# Mutations in an antibody Fv modelled against the antirepressor AbbA

The starting design is an antibody Fv whose heavy chain (HC) and light chain (LC) loops lie across the helices of its target, the bacterial antirepressor AbbA. Every structure here is predicted, and every outcome is computed from those models rather than measured.

Target: MELSETDERILLENILDVARLDEEVRGLLAHFQTASDEELAELKQQIKAIESLRAQYRANLDYFGKR

Starting design: VH: QVQLVQSGAEVKKPGSSVKVSCKASGGSLKFSIIGWVRQAPGQGLEWVGSVRAVYDTTNYARKFQGRVTITADKSSNIAYMELTSLRFEDTAVYYCARDPLYSSDDDDRDSDSNKEVWGQGTTVTVSS VL: QSALTQPPSASGSPGQSVTISCTGTYNGNLNGQFISWYQQHAGKVPKLMIFEAKPASSGVPDRFSGSKSGNTASLTVSGLQAEDEADYYCSSFKFPRFTAVFGGGTKLTVL

In silico complex, binder last:
């Protein structure tokens, strides 16, 4: 795939953002065992938001891969 | 409902430091991101930095790197922003804000976890 | 960080629609950046109006809407009213937000 310098920078940012979001999920999961019911509900909502965002980043990666 | 109340106005000399507090009530900061935004007189909004309270991780705007420290005390439910080596251009209103969880689900928009909450602002004046 | 460019001013008559642009975002949602619009009346704290093209809460009038296309996000205020006269800022950030960028602001005048 041929990428402009700008497209290459965006692709790299998306790859790094996926890794960052994976690390964020891992960190939140570490709190499940000790979380109160209120904290657990908040953790689940944050993980839901992160999973939705990961899907957006993966769609960007697929877009660049199909060009 | 979560509310953020900030410490009072400060008048500081150049070269000194200021530490602004941001106390949360009606909810915990533990799993929140607390951001700090400033606004100089007649100017726009400028992000200073943020803290992810659960991990104690921070991120600062490049222009403040080395001069700002943002912390969260989860036991007292207070976040802090300290700015050192003050200059005249640091004169501004400093806001704290809790980032919402950002859900696209309409049922979640009005939940307490999805609301972005701002403090009332703290005026810092740097004057000789 | 990417700069966000807004026109310094915008105006419209009561009842009309006004659109404020915000340029410099990458491919918007595709780049994983969230776009928000804030309203600020003189001497007041900023209020989040639009998050990702939708009203941020049920308290935001439906006449406020947002859109994104390419590297530009837009805020549209329809049915313009006198109380809409304020400064409007776009912002972009990544979730969880550790960095944010604000546009320079647009002063909206209701003629």
């Amino acid at each position: 795939m041929e990428l402009s310098e700008t497209d290459e920078r965006i692709l790299l940012e998306n790859i790094l953002d996926v890794a960052r979001l994976d690390e964020e999920v891992r960190g939140l999961l570490a709190h499940f065992q000790t979380a109160s019911d209120e904290e657990l509900a908040e953790l689940k909502q944050q993980i839901k938001a992160i999973e939705s965002l990961r899907a957006q980043y993966r769609a960007n990666l697929d877009y660049f891969g199909k060009r | 409902q979560v509310q953020l109340v900030q410490s009072g106005a400060e008048v500081k000399k150049p070269g000194s430091s200021v530490k602004v507090s941001c106390k949360a009530s009606g909810g915990s900061l533990k799993f929140s991101i607390i951001g700090w935004v400033r606004q100089a007189p007649g100017q726009g909004l400028e992000w200073v930095g943020s803290v992810r309270a659960v991990y104690d991780t921070t991120n600062y705007a490049r222009k403040f790197q080395g001069r700002v420290t943002i912390t969260a005390d989860k036991s007292s439910n207070i976040a802090y922003m300290e700015l050192t080596s003050l200059r005249f251009e640091d004169t501004a209103v400093y806001y704290c804000a809790r980032d919402p969880l950002y859900s696209s689900d309409d049922d979640d928009r009005d939940s307490d976890s999805n609301k972005e909450v701002w403090g009332q602002g703290t005026t810092v004046t740097v004057s000789s | 960080q990417s700069a966000l460019t807004q026109p310094p001013s915008a105006s419209g008559s009561p009842g009309q629609s006004v659109t404020i642009s915000c340029t410099g975002t990458y491919n918007g949602n595709l780049n994983g950046q969230f776009i928000s619009w804030y309203q600020q009346h003189a001497g007041k704290v900023p209020k989040l109006m639009i998050f990702e093209a939708k009203p941020a809460s049920s308290g935001v009038p439906d006449r406020f809407s947002g859109s994104k296309s390419g590297n530009t996000a837009s805020l549209t205020v329809s049915g313009l009213q006198a109380e809409d006269e304020a400064d409007y800022y776009c912002s972009s950030f990544k979730f969880p937000r550790f960095t944010a960028v604000f546009g320079g602001g647009t002063k909206l005048t209701v003629l």

Numbering is sequential along each chain. Antibody residues carry HC or LC, and all others are the target's.

HC Phe31 rests against His31, Glu39, Glu42 and Leu43, while HC Arg52 links Glu24 and Gln46. LC Phe95 covers Ile50 and Leu53. Salt bridges join HC Lys30 to Glu39, HC Asp105 and HC Asp108 to Lys48, and LC Lys94 to Asp17. Each mutant is built on and compared with the reference, the best design so far.

## 1. HC p.Leu101Phe

HC Leu101, in CDR-H3, lies against Gln45 and Gln46. The mutant ranks higher and becomes the reference. The ring meets Gln46 and Ile50, probably burying more nonpolar surface, and neighbouring loop residues gain contacts with Ala49 and Ser52.

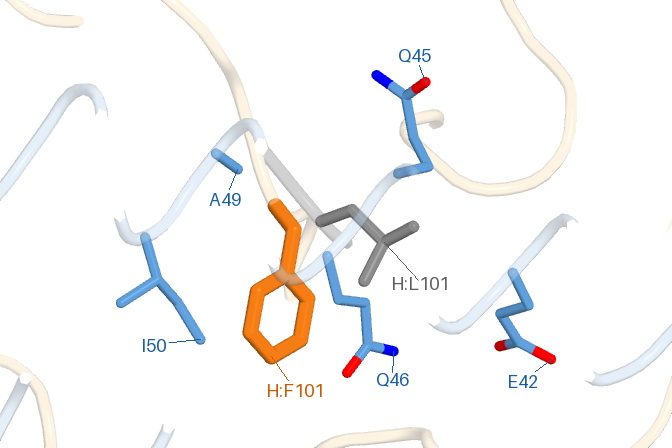
HC p.Leu101Phe near Gln46 and Ile50, with the old side chain gray, the new one orange and target residues blue. Only one of the repeated predictions is pictured each time, with dashes for its possible hydrogen bonds; the text counts only contacts that most of the models share.

## 2. HC p.Phe101Glu

An acid replaces the ring that touches Gln46 and Ile50. Predicted binding is weaker, so HC Phe101 stays. No reliable pose emerges, but a charge plausibly suits the nonpolar Ile50 poorly.

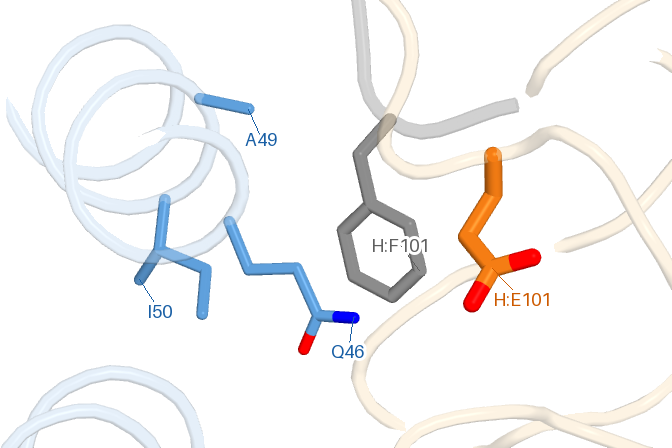
HC p.Phe101Glu with Gln46, Ala49 and Ile50.

## 3. HC p.Tyr55Phe

HC Tyr55, in CDR-H2, contacts Glu24 and Gly27 and hydrogen-bonds to the backbone of Glu24 and Leu28. Removing its hydroxyl is favored by the calculation and carried forward. Phenylalanine packs against Glu24, Gly27 and Leu28, suggesting that this helix face prefers a nonpolar ring. Elsewhere, CDR-L3 gains contacts with Asp17, while CDR-H3 loses contacts with Ala49 and Ser52.

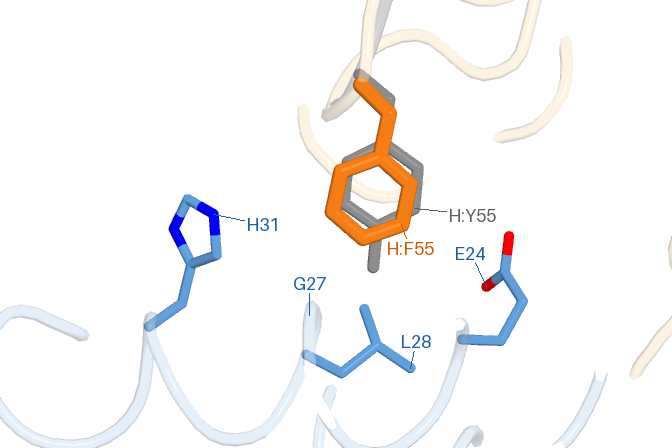
HC p.Tyr55Phe beside Glu24, Gly27 and Leu28.

## 4. LC p.Phe95Leu

LC Phe95, in CDR-L3, now spans Leu21, Glu24, Ile50 and Leu53. The mutant ranks lower and is dropped. Leucine reaches only Leu53, apparently too small for this largely hydrophobic patch, and the HC Lys30 salt bridge also disappears.

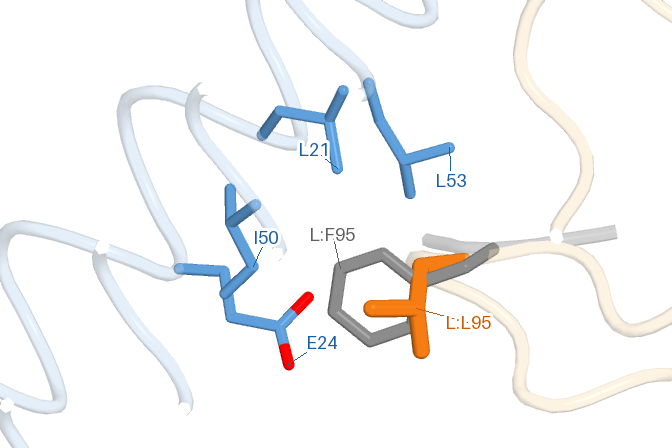
LC p.Phe95Leu with Leu21, Glu24, Ile50 and Leu53.

## 5. HC p.Arg52Phe/LC p.Gly32Lys

HC Arg52, in CDR-H2, forms a salt bridge with Glu24 and a hydrogen bond with Gln46. LC Gly32, in CDR-L1, makes a backbone hydrogen bond to Tyr57. The pair is strongly disfavored by the calculation and discarded. In an altered pose, HC Phe52 meets Leu53, and LC Lys32 meets Ala59 and Asn60. Losing arginine's polar bonds may be responsible, although neither mutation is isolated.

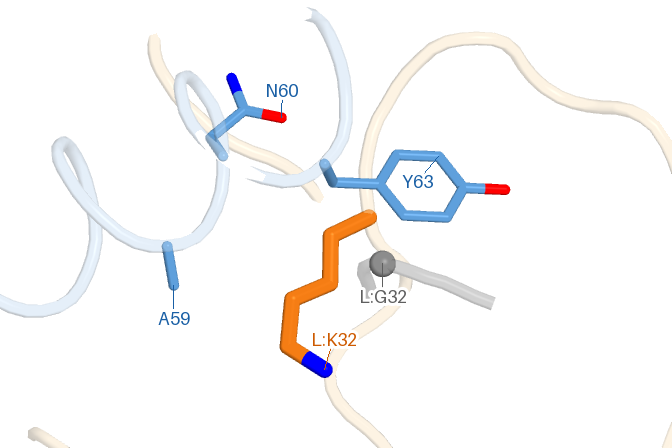
LC p.Gly32Lys near Ala59 and Asn60, with the old binder laid onto the new pose.

## 6. LC p.Lys94Trp

LC Lys94, in CDR-L3, pairs with Asp17. The predicted effect of tryptophan is negative, and lysine remains. The antibody repositions, with the indole against Tyr63, perhaps because a bulky neutral ring fits the acidic site poorly.

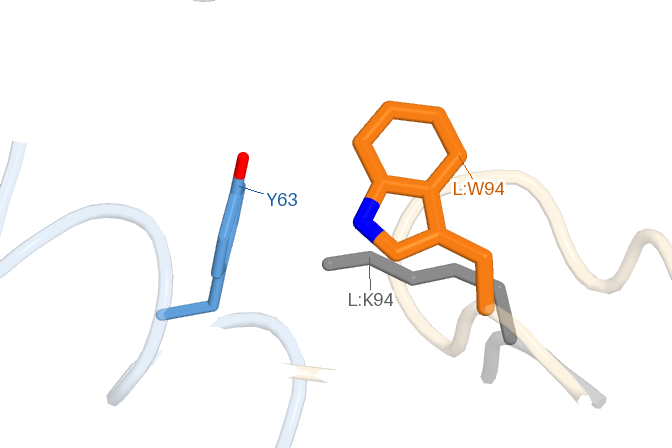
LC p.Lys94Trp near Tyr63, with the old binder laid onto the new pose.

## 7. HC p.Arg52His

Histidine replaces the arginine bonded to Glu24 and Gln46. This mutant is predicted to bind far more weakly, leaving the reference unchanged. Its pose is uncertain, but a shorter, mostly neutral side chain probably cannot bridge those partners.

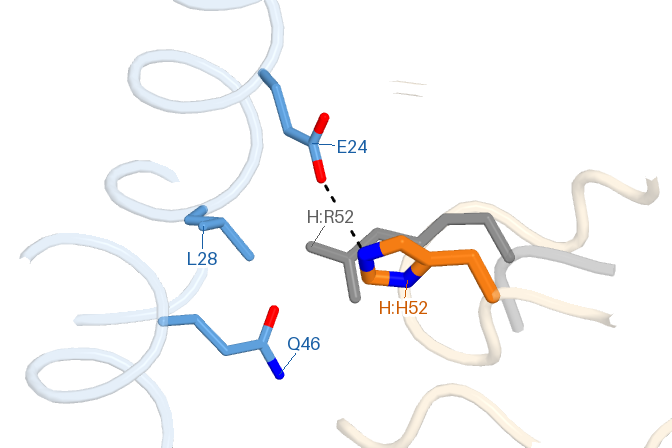
HC p.Arg52His with Glu24, Leu28 and Gln46.

## 8. HC p.Tyr102Gln/LC p.Gly32Ile

HC Tyr102, in CDR-H3, only grazes Gln45 and Ala49, while the LC Gly32 backbone bonds to Tyr57. Predicted binding is stronger, and both mutations are kept. HC Gln102 finds no consistent partner here, whereas LC Ile32 packs against Gln56 and Tyr57. LC Leu30 gains Phe64, and LC Lys94 loses its bridge to Asp17. Better CDR-L1 packing is plausible, but neither mutation can be credited alone.

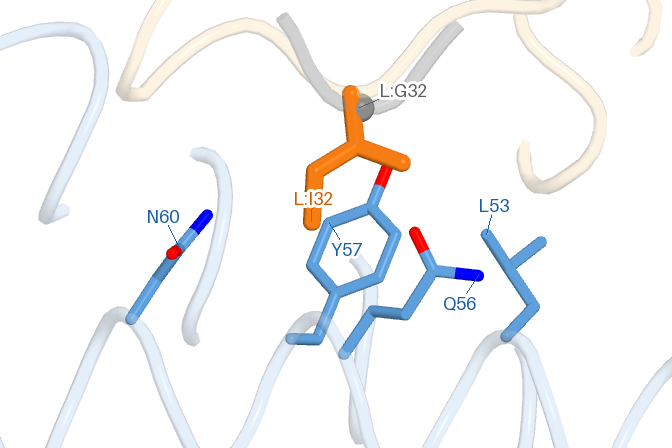
LC p.Gly32Ile beside Gln56 and Tyr57.

## 9. HC p.Phe31Ile/LC p.Phe95Tyr

HC Phe31, in CDR-H1, sits among Leu28, His31, Glu39, Glu42 and Leu43, and LC Phe95 covers the patch around Ile50. The combination ranks lower and is set aside. Isoleucine loses Leu28, His31 and Glu39, while tyrosine keeps the old packing and adds a hydrogen bond to Glu24. The cost could come from lost packing or a partly buried hydroxyl.

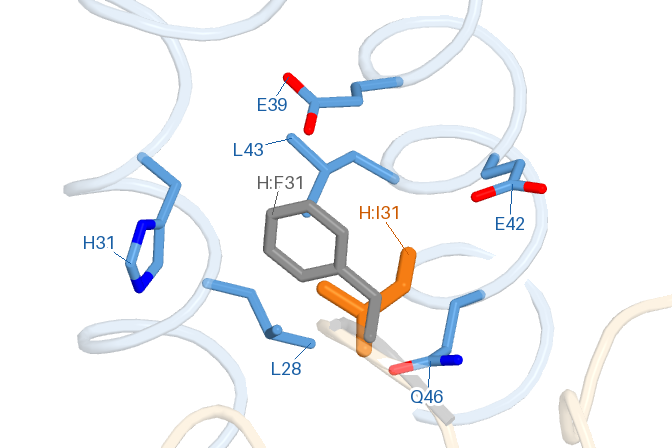
HC p.Phe31Ile with Leu28, His31, Glu42 and Leu43.

## 10. HC p.Phe55Tyr

The hydroxyl returns to the ring lying on Glu24, Gly27 and Leu28. The predicted effect is strongly negative, so phenylalanine stays. Hydrogen bonds to the target backbone reappear, but packing against Leu28 goes, as does the contact between LC Leu30 and Phe64. As in mutant 3, those bonds seem not to repay the cost of removing water from the hydroxyl.

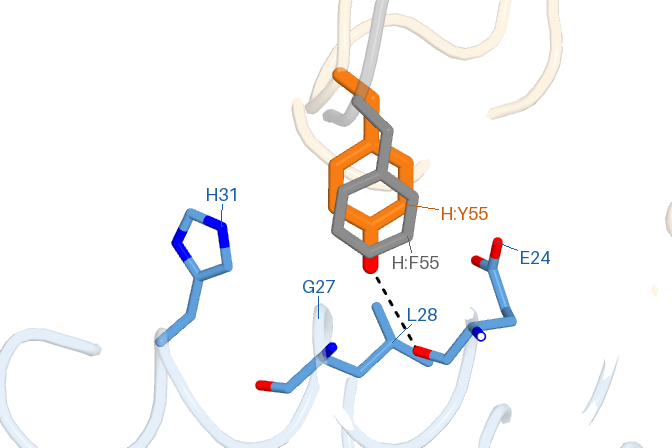
HC p.Phe55Tyr beside Glu24, Gly27 and Leu28.

## 11. LC p.Leu30Asp

LC Leu30, in CDR-L1, contacts Asp7, Ile10 and Phe64, and its backbone bonds to Asn14. The mutant ranks far lower and is not retained. The pose changes, leaving aspartate just brushing Tyr63. An acid likely forfeits hydrophobic packing and may be repelled by Asp7.

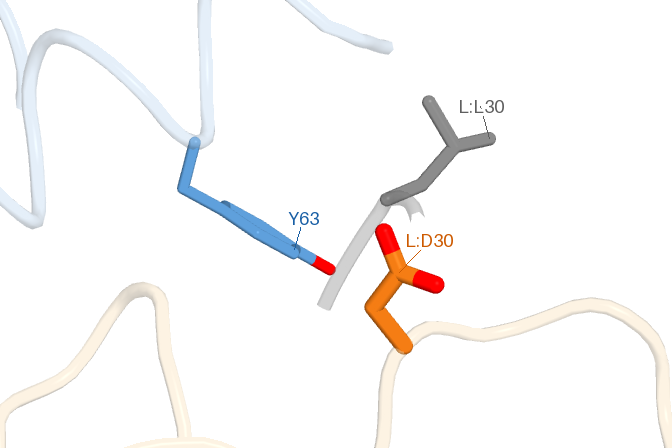
LC p.Leu30Asp near Tyr63, with the old binder laid onto the new pose.

## 12. HC p.Phe31Leu

Leucine replaces the ring among Leu28, His31, Glu39, Glu42 and Leu43. Predicted binding is essentially unchanged, and the reference stands. Leucine retains only Glu42, Leu43 and the backbone hydrogen bond to Gln46, suggesting that the ring's wider reach is dispensable.

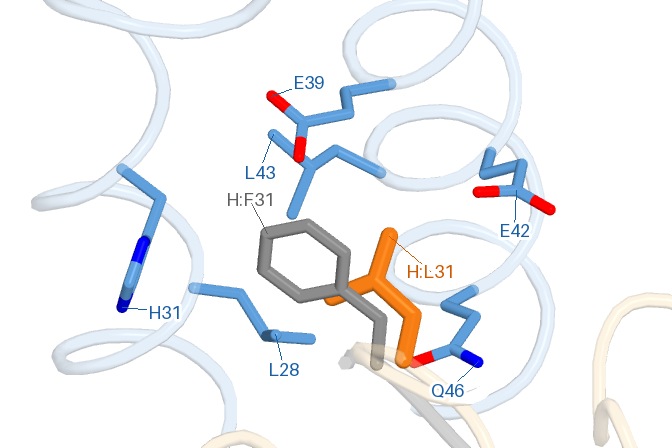
HC p.Phe31Leu with Glu42, Leu43 and Gln46.

## 13. HC p.Arg52Lys/LC p.Asn31Ser

HC Arg52 links Glu24 and Gln46, while LC Asn31, in CDR-L1, lightly touches Ile10. The calculation strongly disfavors the pair, and neither mutation is kept. Without a dependable pose, contacts cannot explain the result, though arginine has more interactions to lose.

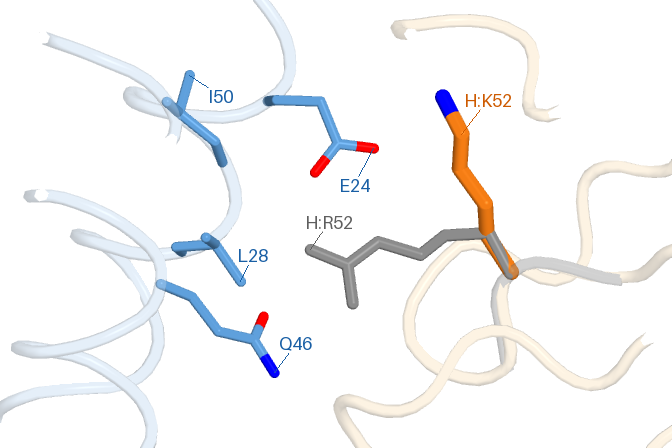
HC p.Arg52Lys near Glu24 and Gln46, with the mutant laid onto the earlier pose.

## 14. LC p.Tyr26Phe/LC p.Phe98Tyr

LC Tyr26, in CDR-L1, has no stable target contact, and LC Phe98, in CDR-L3, scarcely reaches Glu24. The mutant is predicted to bind more tightly and becomes the reference. LC Tyr98 packs against Glu24 and hydrogen-bonds to it, LC Phe26 remains unengaged, and LC Leu30 gains a backbone bond to Asn60. The new hydroxyl offers a plausible explanation, but it is not tested alone.

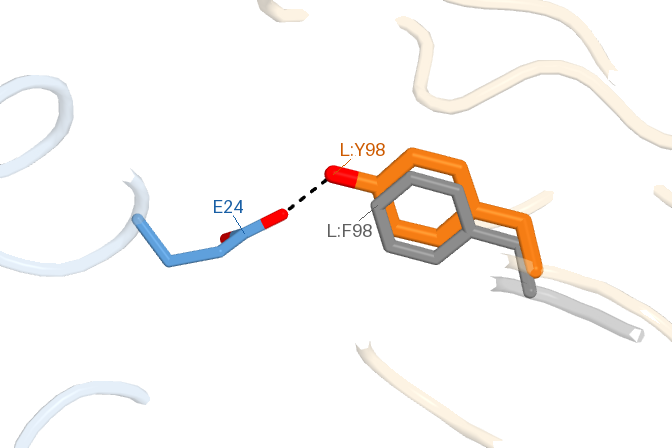
LC p.Phe98Tyr beside Glu24.

## 15. HC p.Arg52Lys

Lysine replaces the arginine between Glu24 and Gln46, now as the only mutation. Predicted binding is far weaker, and arginine stays. No pose is well defined. Positive charge alone appears insufficient, probably because lysine lacks the reach and branched hydrogen bonding of the guanidinium group.

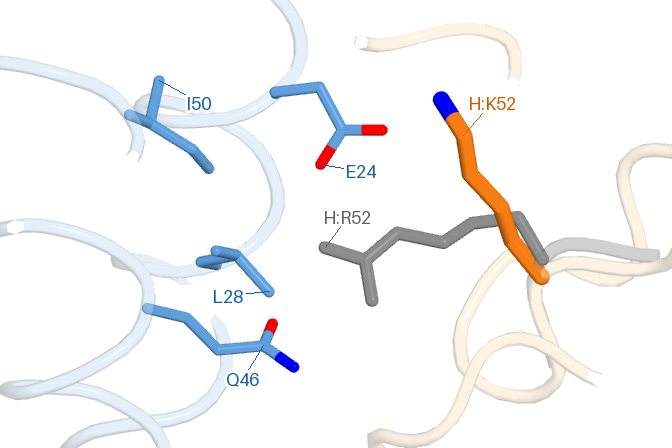
HC p.Arg52Lys with Glu24, Leu28 and Gln46, the mutant laid onto the earlier pose.

## 16. HC p.Phe31Leu

In the updated reference, HC Phe31 still touches Leu28, His31, Glu39, Glu42 and Leu43. Leucine again ranks about level and is not adopted. It preserves packing on Glu42 and Leu43 and the backbone bond to Gln46, which appear sufficient here.

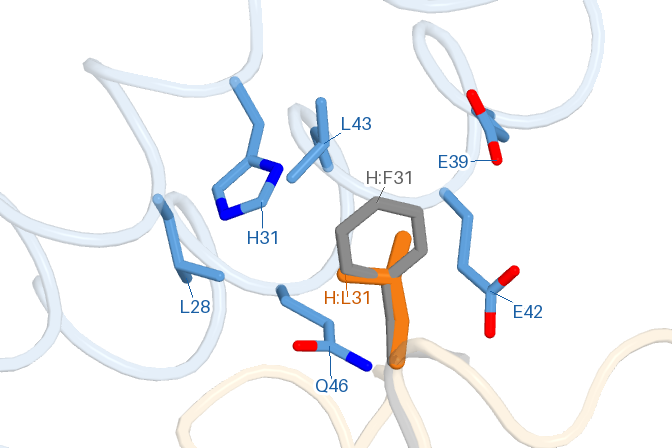
HC p.Phe31Leu with His31, Glu42, Leu43 and Gln46.

## 17. HC p.Ser103Tyr

HC Ser103, in CDR-H3, rests on Ala49. The predicted effect is roughly neutral, so serine remains. Tyrosine only skims Ala49, and its extra bulk apparently finds nothing to pack against.

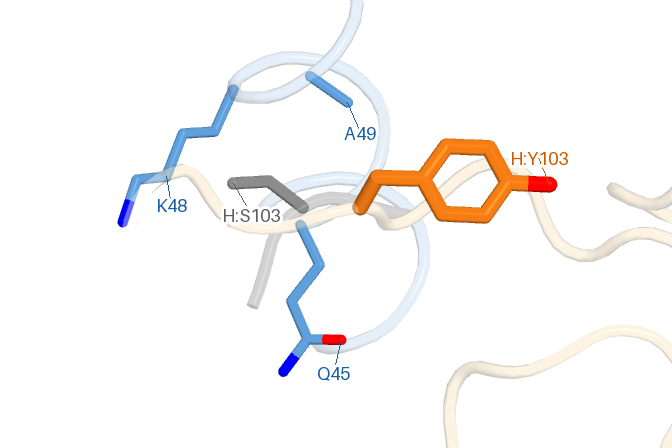
HC p.Ser103Tyr near Gln45, Lys48 and Ala49.

## The final design and what AbbA wants from a binder

Mutant 14 is the best overall, ranking far higher than the start with a confidently predicted interface. It carries HC p.Tyr55Phe/p.Leu101Phe/p.Tyr102Gln and LC p.Tyr26Phe/p.Gly32Ile/p.Phe98Tyr.

Final design: VH: QVQLVQSGAEVKKPGSSVKVSCKASGGSLKFSIIGWVRQAPGQGLEWVGSVRAVFDTTNYARKFQGRVTITADKSSNIAYMELTSLRFEDTAVYYCARDPFQSSDDDDRDSDSNKEVWGQGTTVTVSS VL: QSALTQPPSASGSPGQSVTISCTGTFNGNLNIQFISWYQQHAGKVPKLMIFEAKPASSGVPDRFSGSKSGNTASLTVSGLQAEDEADYYCSSFKFPRYTAVFGGGTKLTVL

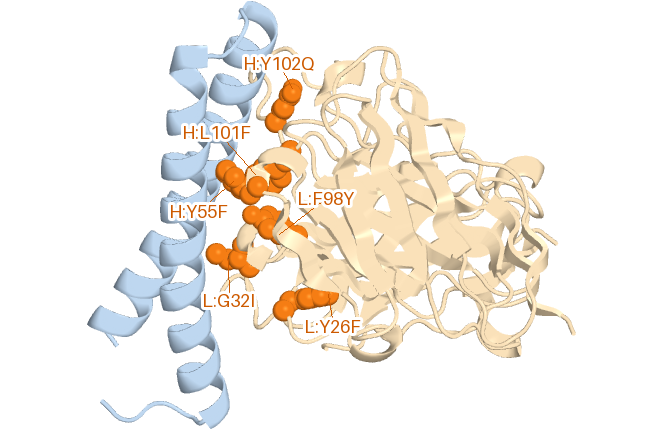
The final complex, with AbbA pale blue, the antibody pale orange and side chains that differ from the start as orange spheres.

The predictions favor arginine at HC 52, bridging Glu24 and Gln46, with nonpolar packing around it. They prefer phenylalanine at HC 55 against Gly27 and Leu28, at HC 101 against Ile50, and at LC 95 across Leu21, Ile50 and Leu53. Leucine suits LC 30 near Phe64, and HC 31 accepts phenylalanine or leucine. LC Ile32 on Tyr57 and LC Tyr98 on Glu24 belong to favored mutants, although their separate contributions are unknown.

The predictions disfavor replacing HC Arg52, even with lysine, and placing acids at HC 101 or LC 30. They also weigh against a hydroxyl on the ring at HC 55, the smaller leucine at LC 95 and tryptophan at LC 94.